Side-chain edits in a nanobody designed against a Collimonas HutD family protein

The target is a HutD family protein from Collimonas. Its binding site is a patch of β-strands bordered by loops, mixing aromatic, small polar and charged side chains. All structures and effects on binding described here come from prediction, and none from experiment.

Target sequence: MRRLKFEELQATPWKNGGGVTRELHGYPAGASFDAFLWRVSIADVSQSGAFSSFPGVDRVITLLEGEGMQLSSAGGQPVLLLPLQPHRFRGEEQVSAQLEGGACRDFNLMLRRGAATGEVNVWHADRDLPHGCSLLFCAQGRWDVLTENGEQTTLEPRQTLVCDDQAGGLALRSLQGGSIVISVSINLL

Starting nanobody: QVQLVESGGGLVQPGGSLRLSCVDSRSIISLYLTNWYRQAPGKERELVAALTSNGFTIYADSVKGRFTISRDNAKNTVYLQMRDLKPEDTAVYYCNLVLGERISDDPWGQGTQVTVSS

The two are predicted to dock like this:
Amino acid sequence: MRRLKFEELQATPWKNGGGVTRELHGYPAGASFDAFLWRVSIADVSQSGAFSSFPGVDRVITLLEGEGMQLSSAGGQPVLLLPLQPHRFRGEEQVSAQLEGGACRDFNLMLRRGAATGEVNVWHADRDLPHGCSLLFCAQGRWDVLTENGEQTTLEPRQTLVCDDQAGGLALRSLQGGSIVISVSINLL
Amino acid sequence: QVQLVESGGGLVQPGGSLRLSCVDSRSIISLYLTNWYRQAPGKERELVAALTSNGFTIYADSVKGRFTISRDNAKNTVYLQMRDLKPEDTAVYYCNLVLGERISDDPWGQGTQVTVSS
Repeated sequence: MRRLKFEELQATPWKNGGGVTRELHGYPAGASFDAFLWRVSIADVSQSGAFSSFPGVDRVITLLEGEGMQLSSAGGQPVLLLPLQPHRFRGEEQVSAQLEGGACRDFNLMLRRGAATGEVNVWHADRDLPHGCSLLFCAQGRWDVLTENGEQTTLEPRQTLVCDDQAGGLALRSLQGGSIVISVSINLL
Repeated sequence: QVQLVESGGGLVQPGGSLRLSCVDSRSIISLYLTNWYRQAPGKERELVAALTSNGFTIYADSVKGRFTISRDNAKNTVYLQMRDLKPEDTAVYYCNLVLGERISDDPWGQGTQVTVSS
């Protein structure tokens, strides 16, 4: 398992000045930002604007902080993202985001269609993940993460564990009230 | 800033072929996802084909089997080879580079007209 601290991640400002993206993980290692099979990032969003069009990719967005974000696409109904509710959309869609009450932070999973499938799950209480997961992000509070081979580590706020090379199950144990952890489970096809 | 220029459009009979080219002013096109879009009068811009920096290709269902996207890294050029053209393929064709996953100043070309008529 590999630990990432949020403050040590490279923050890439958007050219329009409307936000910052931090990559948590891209697979395979060394893949360019457009050549991944799956990729996880966190965005700080300070103004409304559009997503880049990313054909052949499925996207899952989860609002971590903020009042809400409205996603609008051509010909479709607007979708209001509320905190901690994963929302899936296709990268081909022309989607724009309207901020409802100021700056937001979101958690993003991108999956190469036909090469990877995956799920984003938000956990508010102790969980056993019998098949493990590929990545854990501590959204709030503190968590113990226990492996089947007896490893134990504490996941602090905004820390990430990359677990995609870890075989076997994981146990997630909250260490304080209000703890929230996000798991990403990937199936390579 | 990166500038994109499309070329190769024109008037063609149904069943004909054209090859569109997209070049960039900074010679970075091989490093990024390149999209071809088209827009017919009164319609929304729609994806036609895409090519990732590592060679993955994506095609709209309406053009599968007829269009091929490719890249020549030595010339820093992305091509759209269009075969068996139909009147419904009539549109302005645009290329676009994707420089980031979120709100960015992704460059677009000015477009090249393709007209398919008998």

Both chains are numbered sequentially, without an antibody numbering scheme. Each trial edits the incumbent, the best design so far, and is compared with it.

Trial 1 makes T52Y in CDR2, where the threonine only grazes target Asp34 and Arg112. Computed binding goes up sharply, and this design becomes the incumbent. The tyrosine rests against target Asp34, Pro55 and Arg112 and hydrogen-bonds to the Pro55 backbone. Its ring and hydroxyl probably bridge a gap that threonine is too short to span.

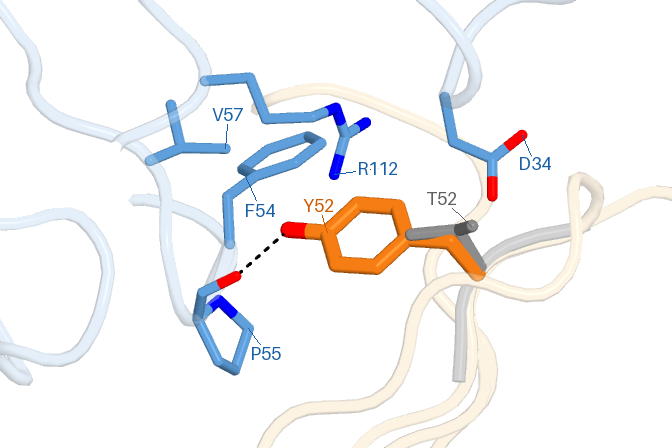
T52Y with the old side chain in gray, the new one in orange, and target Asp34, Phe54, Pro55, Val57 and Arg112 in blue. The close-ups each come from a single predicted structure, whose polar contacts are dashed; some don't hold up in repeat predictions, and the text doesn't count them.

Trial 2 combines S53G and G100S. Binder Ser53 hydrogen-bonds to target Ser32 and Asp34, and the backbone of Gly100, in CDR3, to target Ser52. Computed binding goes down steeply. Both positions keep their backbone bonds, but the serine's side-chain bonds vanish and binder Arg102 approaches the like-charged target Arg59. Altered flexibility in either loop could be responsible.

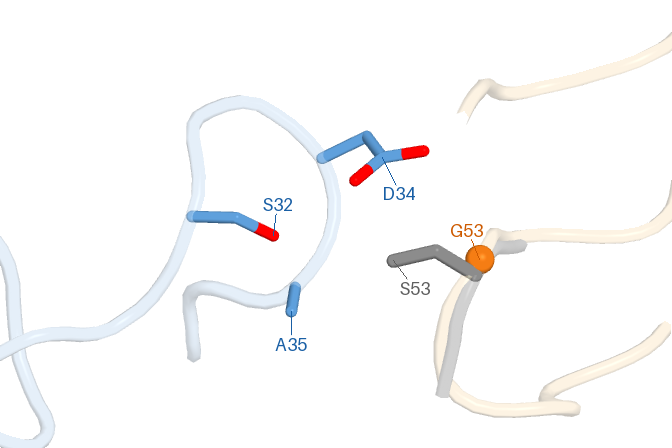
S53G beside target Ser32, Asp34 and Ala35.

Trial 3 makes L31F and L33V in CDR1 and N54F in CDR2. Leu31 hardly reaches the target, Leu33 lies against target Asp34 and Phe54, and Asn54 against target Ala35. The result is a large drop in computed binding. The CDR1 contacts persist, while the phenylalanine at 54 reaches target Arg112 and binder Tyr52 loses it. The two rings may compete, though no edit is isolated.

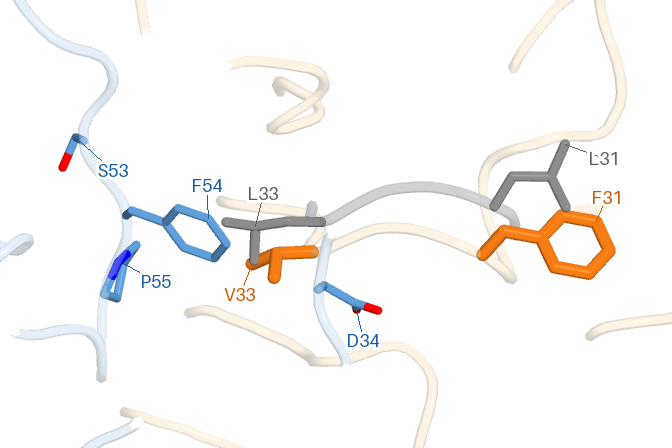
L33V and L31F with target Asp34, Ser53, Phe54 and Pro55.

Trial 4 brings together N35L, Y52V and D105E. Binder Asn35 bonds to the target Ser53 backbone and touches Pro55, Tyr52 spans target Asp34, Pro55 and Arg112, and Asp105 bonds to the target Lys15 backbone. Computed binding goes far down, and no reliable pose emerges. Undoing the tyrosine's gain is a plausible contributor.

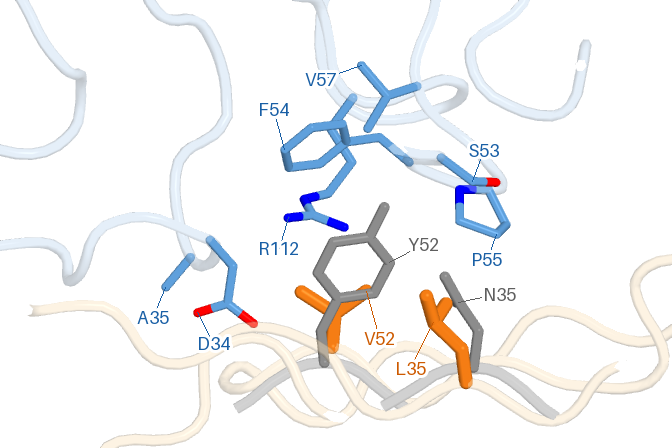
Y52V and N35L, laid onto the earlier pose, with target Asp34, Ser53, Pro55 and Arg112.

Trial 5 tests L31F alone, at a leucine that skims target Ser32 and Asp34. Computed binding is essentially unchanged, and the incumbent stays. The phenylalanine is just as peripheral, so the loss in trial 3 more likely involves L33V or N54F.

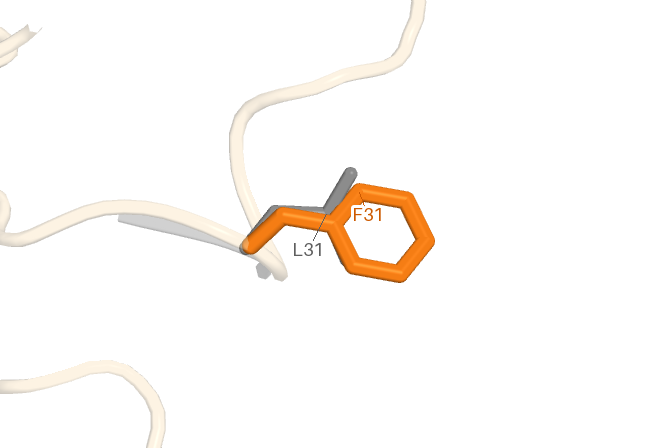
L31F, with no target residue near enough to draw.

Trial 6 makes S53P, I103L and S104H. Binder Ser53 bonds to target Ser32 and Asp34, Ile103 touches target Ala50 and makes backbone bonds to it and Ser52, and Ser104 touches target Asn16. Computed binding goes down heavily. The pose is too uncertain to read, although proline, lacking an amide hydrogen, could disrupt backbone bonding at 53.

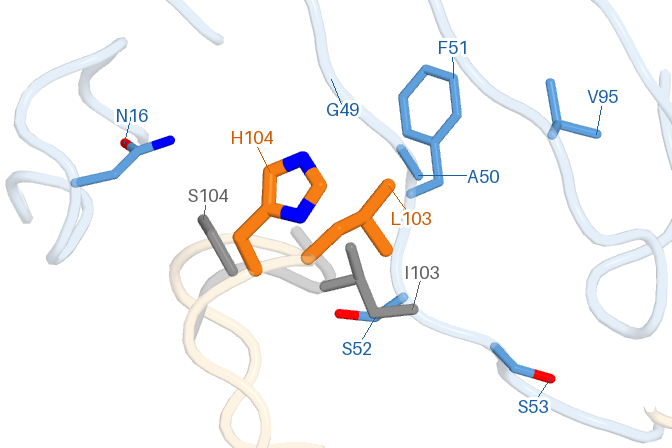
I103L and S104H, laid onto the earlier pose, with target Asn16, Ala50, Phe51 and Ser52.

Trial 7 makes D106N at a CDR3 aspartate that hydrogen-bonds to target Ser52. Computed binding holds level, and the edit is not kept. Asparagine makes the same bond, suggesting that the charge is dispensable.

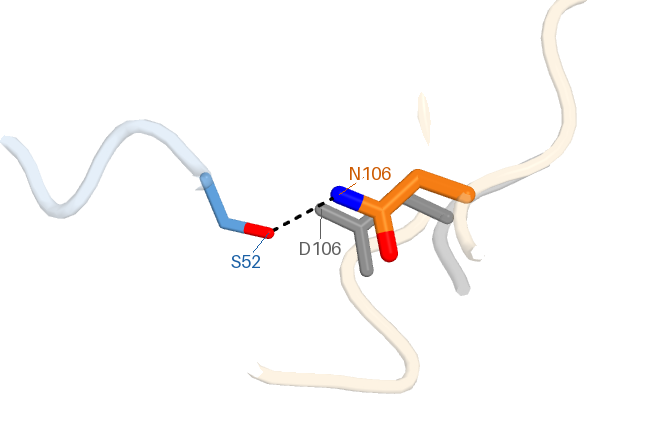
D106N beside target Ser52.

In trial 8, N54Q lengthens the side chain resting on target Ala35. With computed binding about the same, the incumbent remains. Glutamine still touches Ala35, and the loss of binder Ser53's bond to target Ser32 appears to cost little.

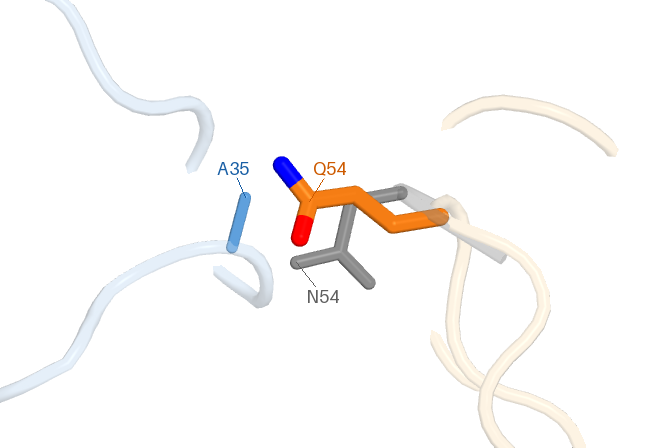
N54Q beside target Ala35.

Trial 9 pairs Y52K with S104Q, replacing the ring against target Asp34, Pro55 and Arg112 and the serine against target Asn16. Computed binding goes down by a wide margin, without a dependable pose. Lysine may be a poor substitute because it lacks a flat face and would bring positive charge near Arg112, but S104Q could also contribute.

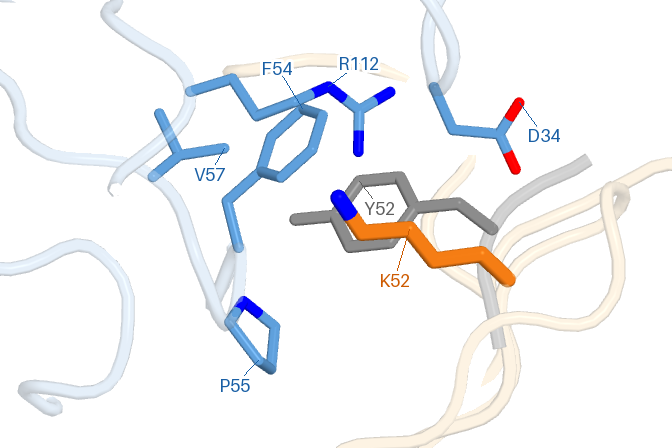
Y52K with target Asp34, Phe54, Pro55, Val57 and Arg112.

Trial 10 makes S53A, R102P and S104N. Binder Ser53 bonds to target Ser32 and Asp34, and Ser104 touches target Asn16. Arg102 lies against target Trp14 and Phe51, its backbone bonded to target Ser52. A steep fall in computed binding follows, and the model finds no settled placement. Proline might distort the backbone beside Ser52, but the cause is unresolved.

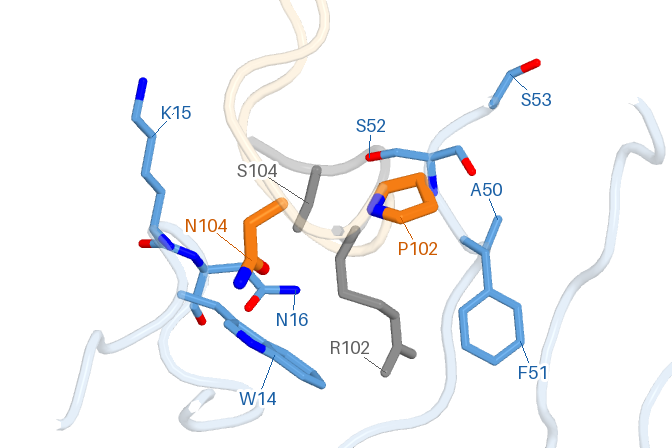
R102P and S104N, laid onto the earlier pose, with target Trp14, Asn16, Phe51 and Ser52.

Trial 11 applies Y52F, N54S and S104G, at residues that meet the target's Asp34, Pro55 and Arg112 cluster, Ala35 and Asn16, respectively. Computed binding goes down greatly. Phenylalanine keeps Asp34 and Arg112 but loses Pro55, including the hydrogen bond, while the two smaller residues largely let go of the target. Any of these losses may matter.

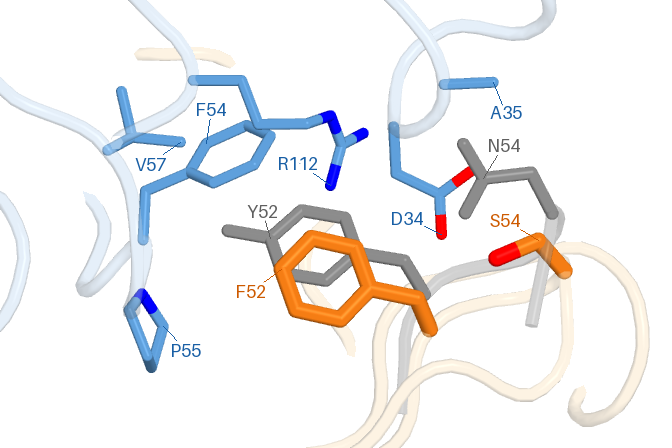
Y52F and N54S with target Asp34, Ala35, Pro55 and Arg112.

Trial 12 makes S53L alone, at the serine bonded to target Ser32 and Asp34. Computed binding barely moves, so the incumbent stands. Leucine keeps the backbone bond to Asp34, while binder Asn35 and Tyr37 gain contacts and Leu33 and Tyr52 lose some. The serine hydroxyl therefore seems replaceable, and its loss alone is unlikely to explain the earlier declines.

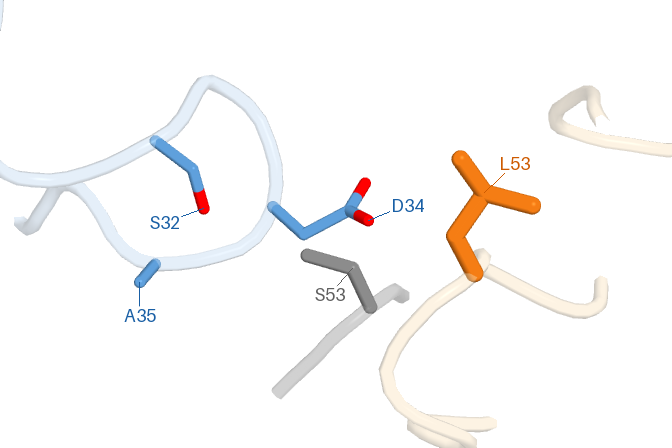
S53L beside target Ser32, Asp34 and Ala35.

Trial 13 combines Y52F and F56L. Tyr52 lies on target Asp34, Pro55 and Arg112, while binder Phe56 only brushes Arg112. Computed binding goes down a long way. The new ring at 52 meets target Asp34 and Phe54 but loses Pro55 and Arg112, and Leu56 stays marginal. As in trial 11, the missing hydroxyl is a likely but unisolated cause.

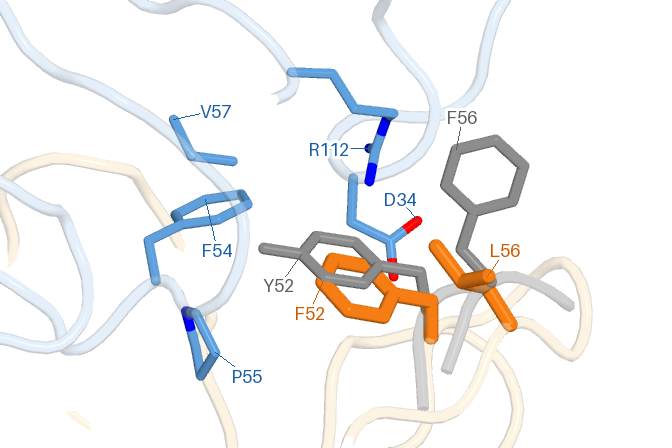
Y52F and F56L with target Asp34, Phe54, Pro55 and Arg112.

Trial 14 makes N35Y and I58P. Both original residues touch target Pro55, with Asn35 also bonding to the target Ser53 backbone and Ile58 reaching Gly56. Computed binding suffers a large drop, and no trustworthy pose results. Tyrosine may crowd the Pro55 loop, or proline may disturb the binder's strand.

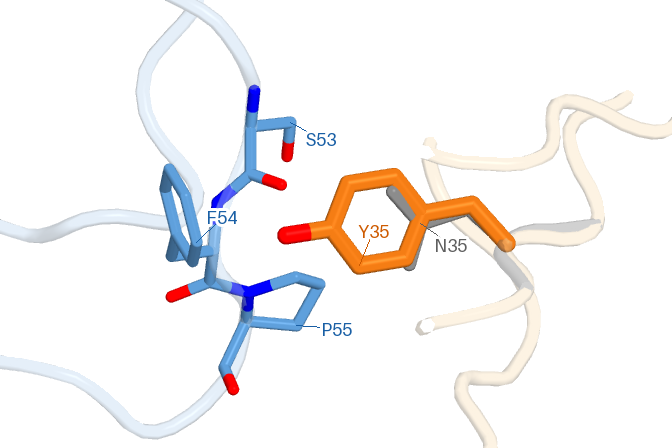
N35Y, laid onto the earlier pose, with target Ser53, Phe54 and Pro55.

Trial 15 makes F56I, L99V and D105G. Phe56 brushes target Arg112, Leu99 grazes target Lys15 and Phe33, and Asp105 bonds to the Lys15 backbone. Computed binding goes up, and all three edits enter the incumbent. Ile56 now sits against Arg112 and Val99 against Lys15, while Gly105 has no lasting contact. The β-branched side chains may fit more closely, or glycine may let CDR3 settle, but the credit cannot be divided.

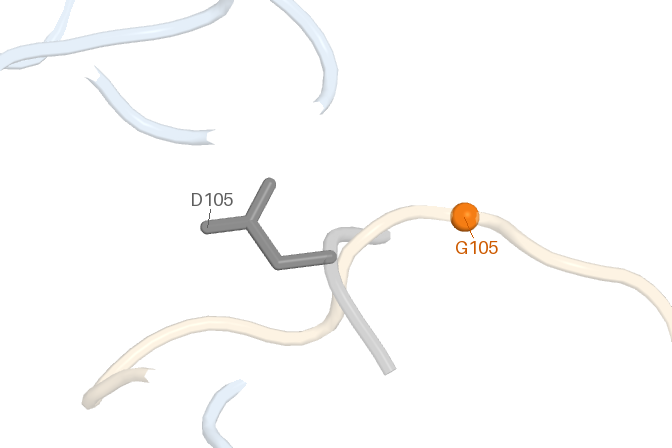
D105G, with the old binder laid onto the new pose and no target residue near enough to draw.

Trial 16 pairs R102G with I103P. Arg102 lies against target Trp14 and Phe51 and forms a salt bridge with target Asp106. Ile103 touches target Ala50 and Phe51 and makes backbone bonds to Asn16, Ala50 and Ser52. Computed binding goes up, making this the incumbent. Gly102 pairs backbone to backbone with target Ser52, and Pro103 nestles among target Trp14, Val45, Gln47, Ser48, Gly49 and Phe51. The binder's N-terminus also reaches Asn16. Removing the arginine probably opens the aromatic pocket to the compact proline, so the edits may depend on each other.

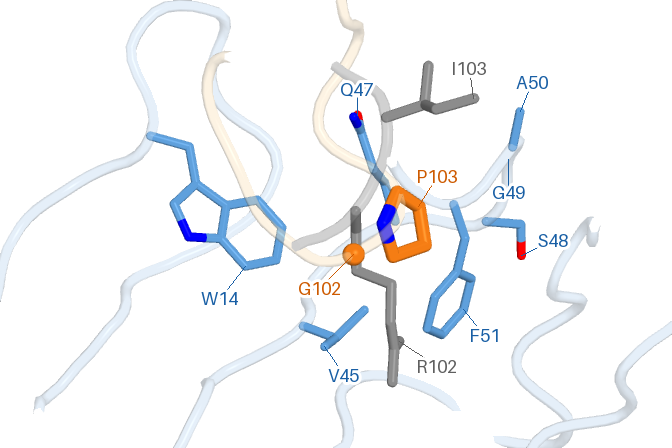
I103P and R102G, with the old binder laid onto the new pose, among target Trp14, Val45, Gln47 and Phe51.

Trial 17 makes E101D. The glutamate forms a salt bridge with target Arg39, hydrogen-bonds to Thr21, Ser41 and Asn108, and lies against Trp14, Ala43, Phe54 and Met110. Computed binding goes down, and the edit is dropped. Aspartate keeps the salt bridge but loses Asn108, Trp14 and Ala43, and the binder's N-terminus leaves target Asn16. The shorter side chain apparently fills the pocket less completely.

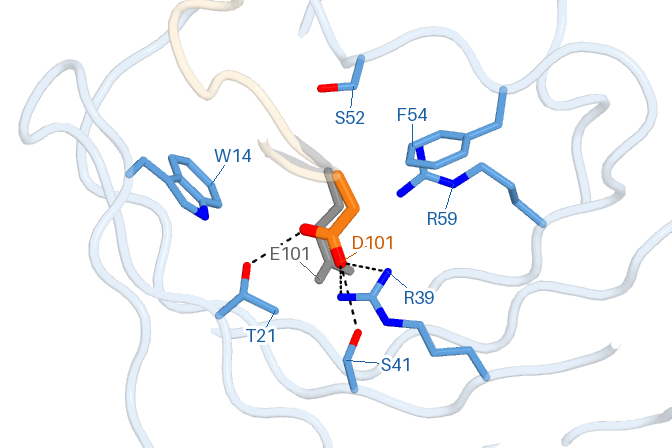
E101D with target Trp14, Thr21, Arg39, Ser41 and Phe54.

The best design overall comes from trial 16 and carries T52Y, F56I, L99V, R102G, I103P and D105G. Its computed binding is far above that of the start, and its interface is predicted with confidence.

Final nanobody: QVQLVESGGGLVQPGGSLRLSCVDSRSIISLYLTNWYRQAPGKERELVAALYSNGITIYADSVKGRFTISRDNAKNTVYLQMRDLKPEDTAVYYCNLVVGEGPSGDPWGQGTQVTVSS

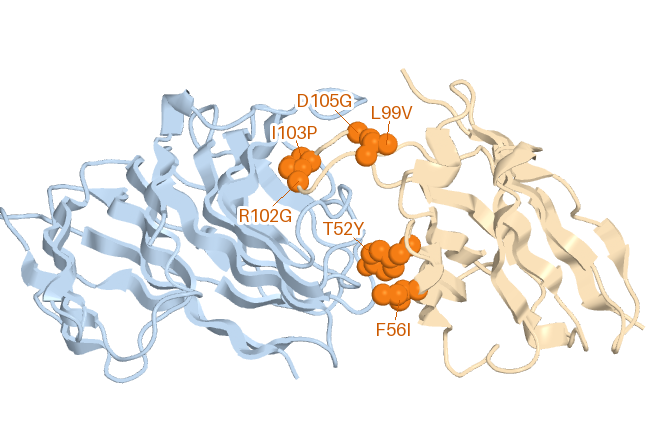
The final complex, with the target in pale blue, the binder in pale orange and the changed side chains as orange spheres.

Against this target, the predictions favor tyrosine at binder position 52, offering a ring to target Asp34 and Arg112 and a hydroxyl to the Pro55 backbone. In CDR3 they favor glutamate at 101, long enough to fill the pocket around target Arg39, followed by glycine and proline to pair with target Ser52 and fit between Trp14 and Phe51. Ile56, Val99 and Gly105 are favored as a set. Binder Leu33, Asn35 and Ile58 cradle target Phe54 and Pro55 and are best retained, although they were only changed alongside other edits. Positions 31, 53, 54 and 106 each tolerate the single substitution tried. The predictions argue against shortening Glu101 and, less directly, against replacing Tyr52, adding a ring at 35 or 54, or placing proline at 53, 58 or 102.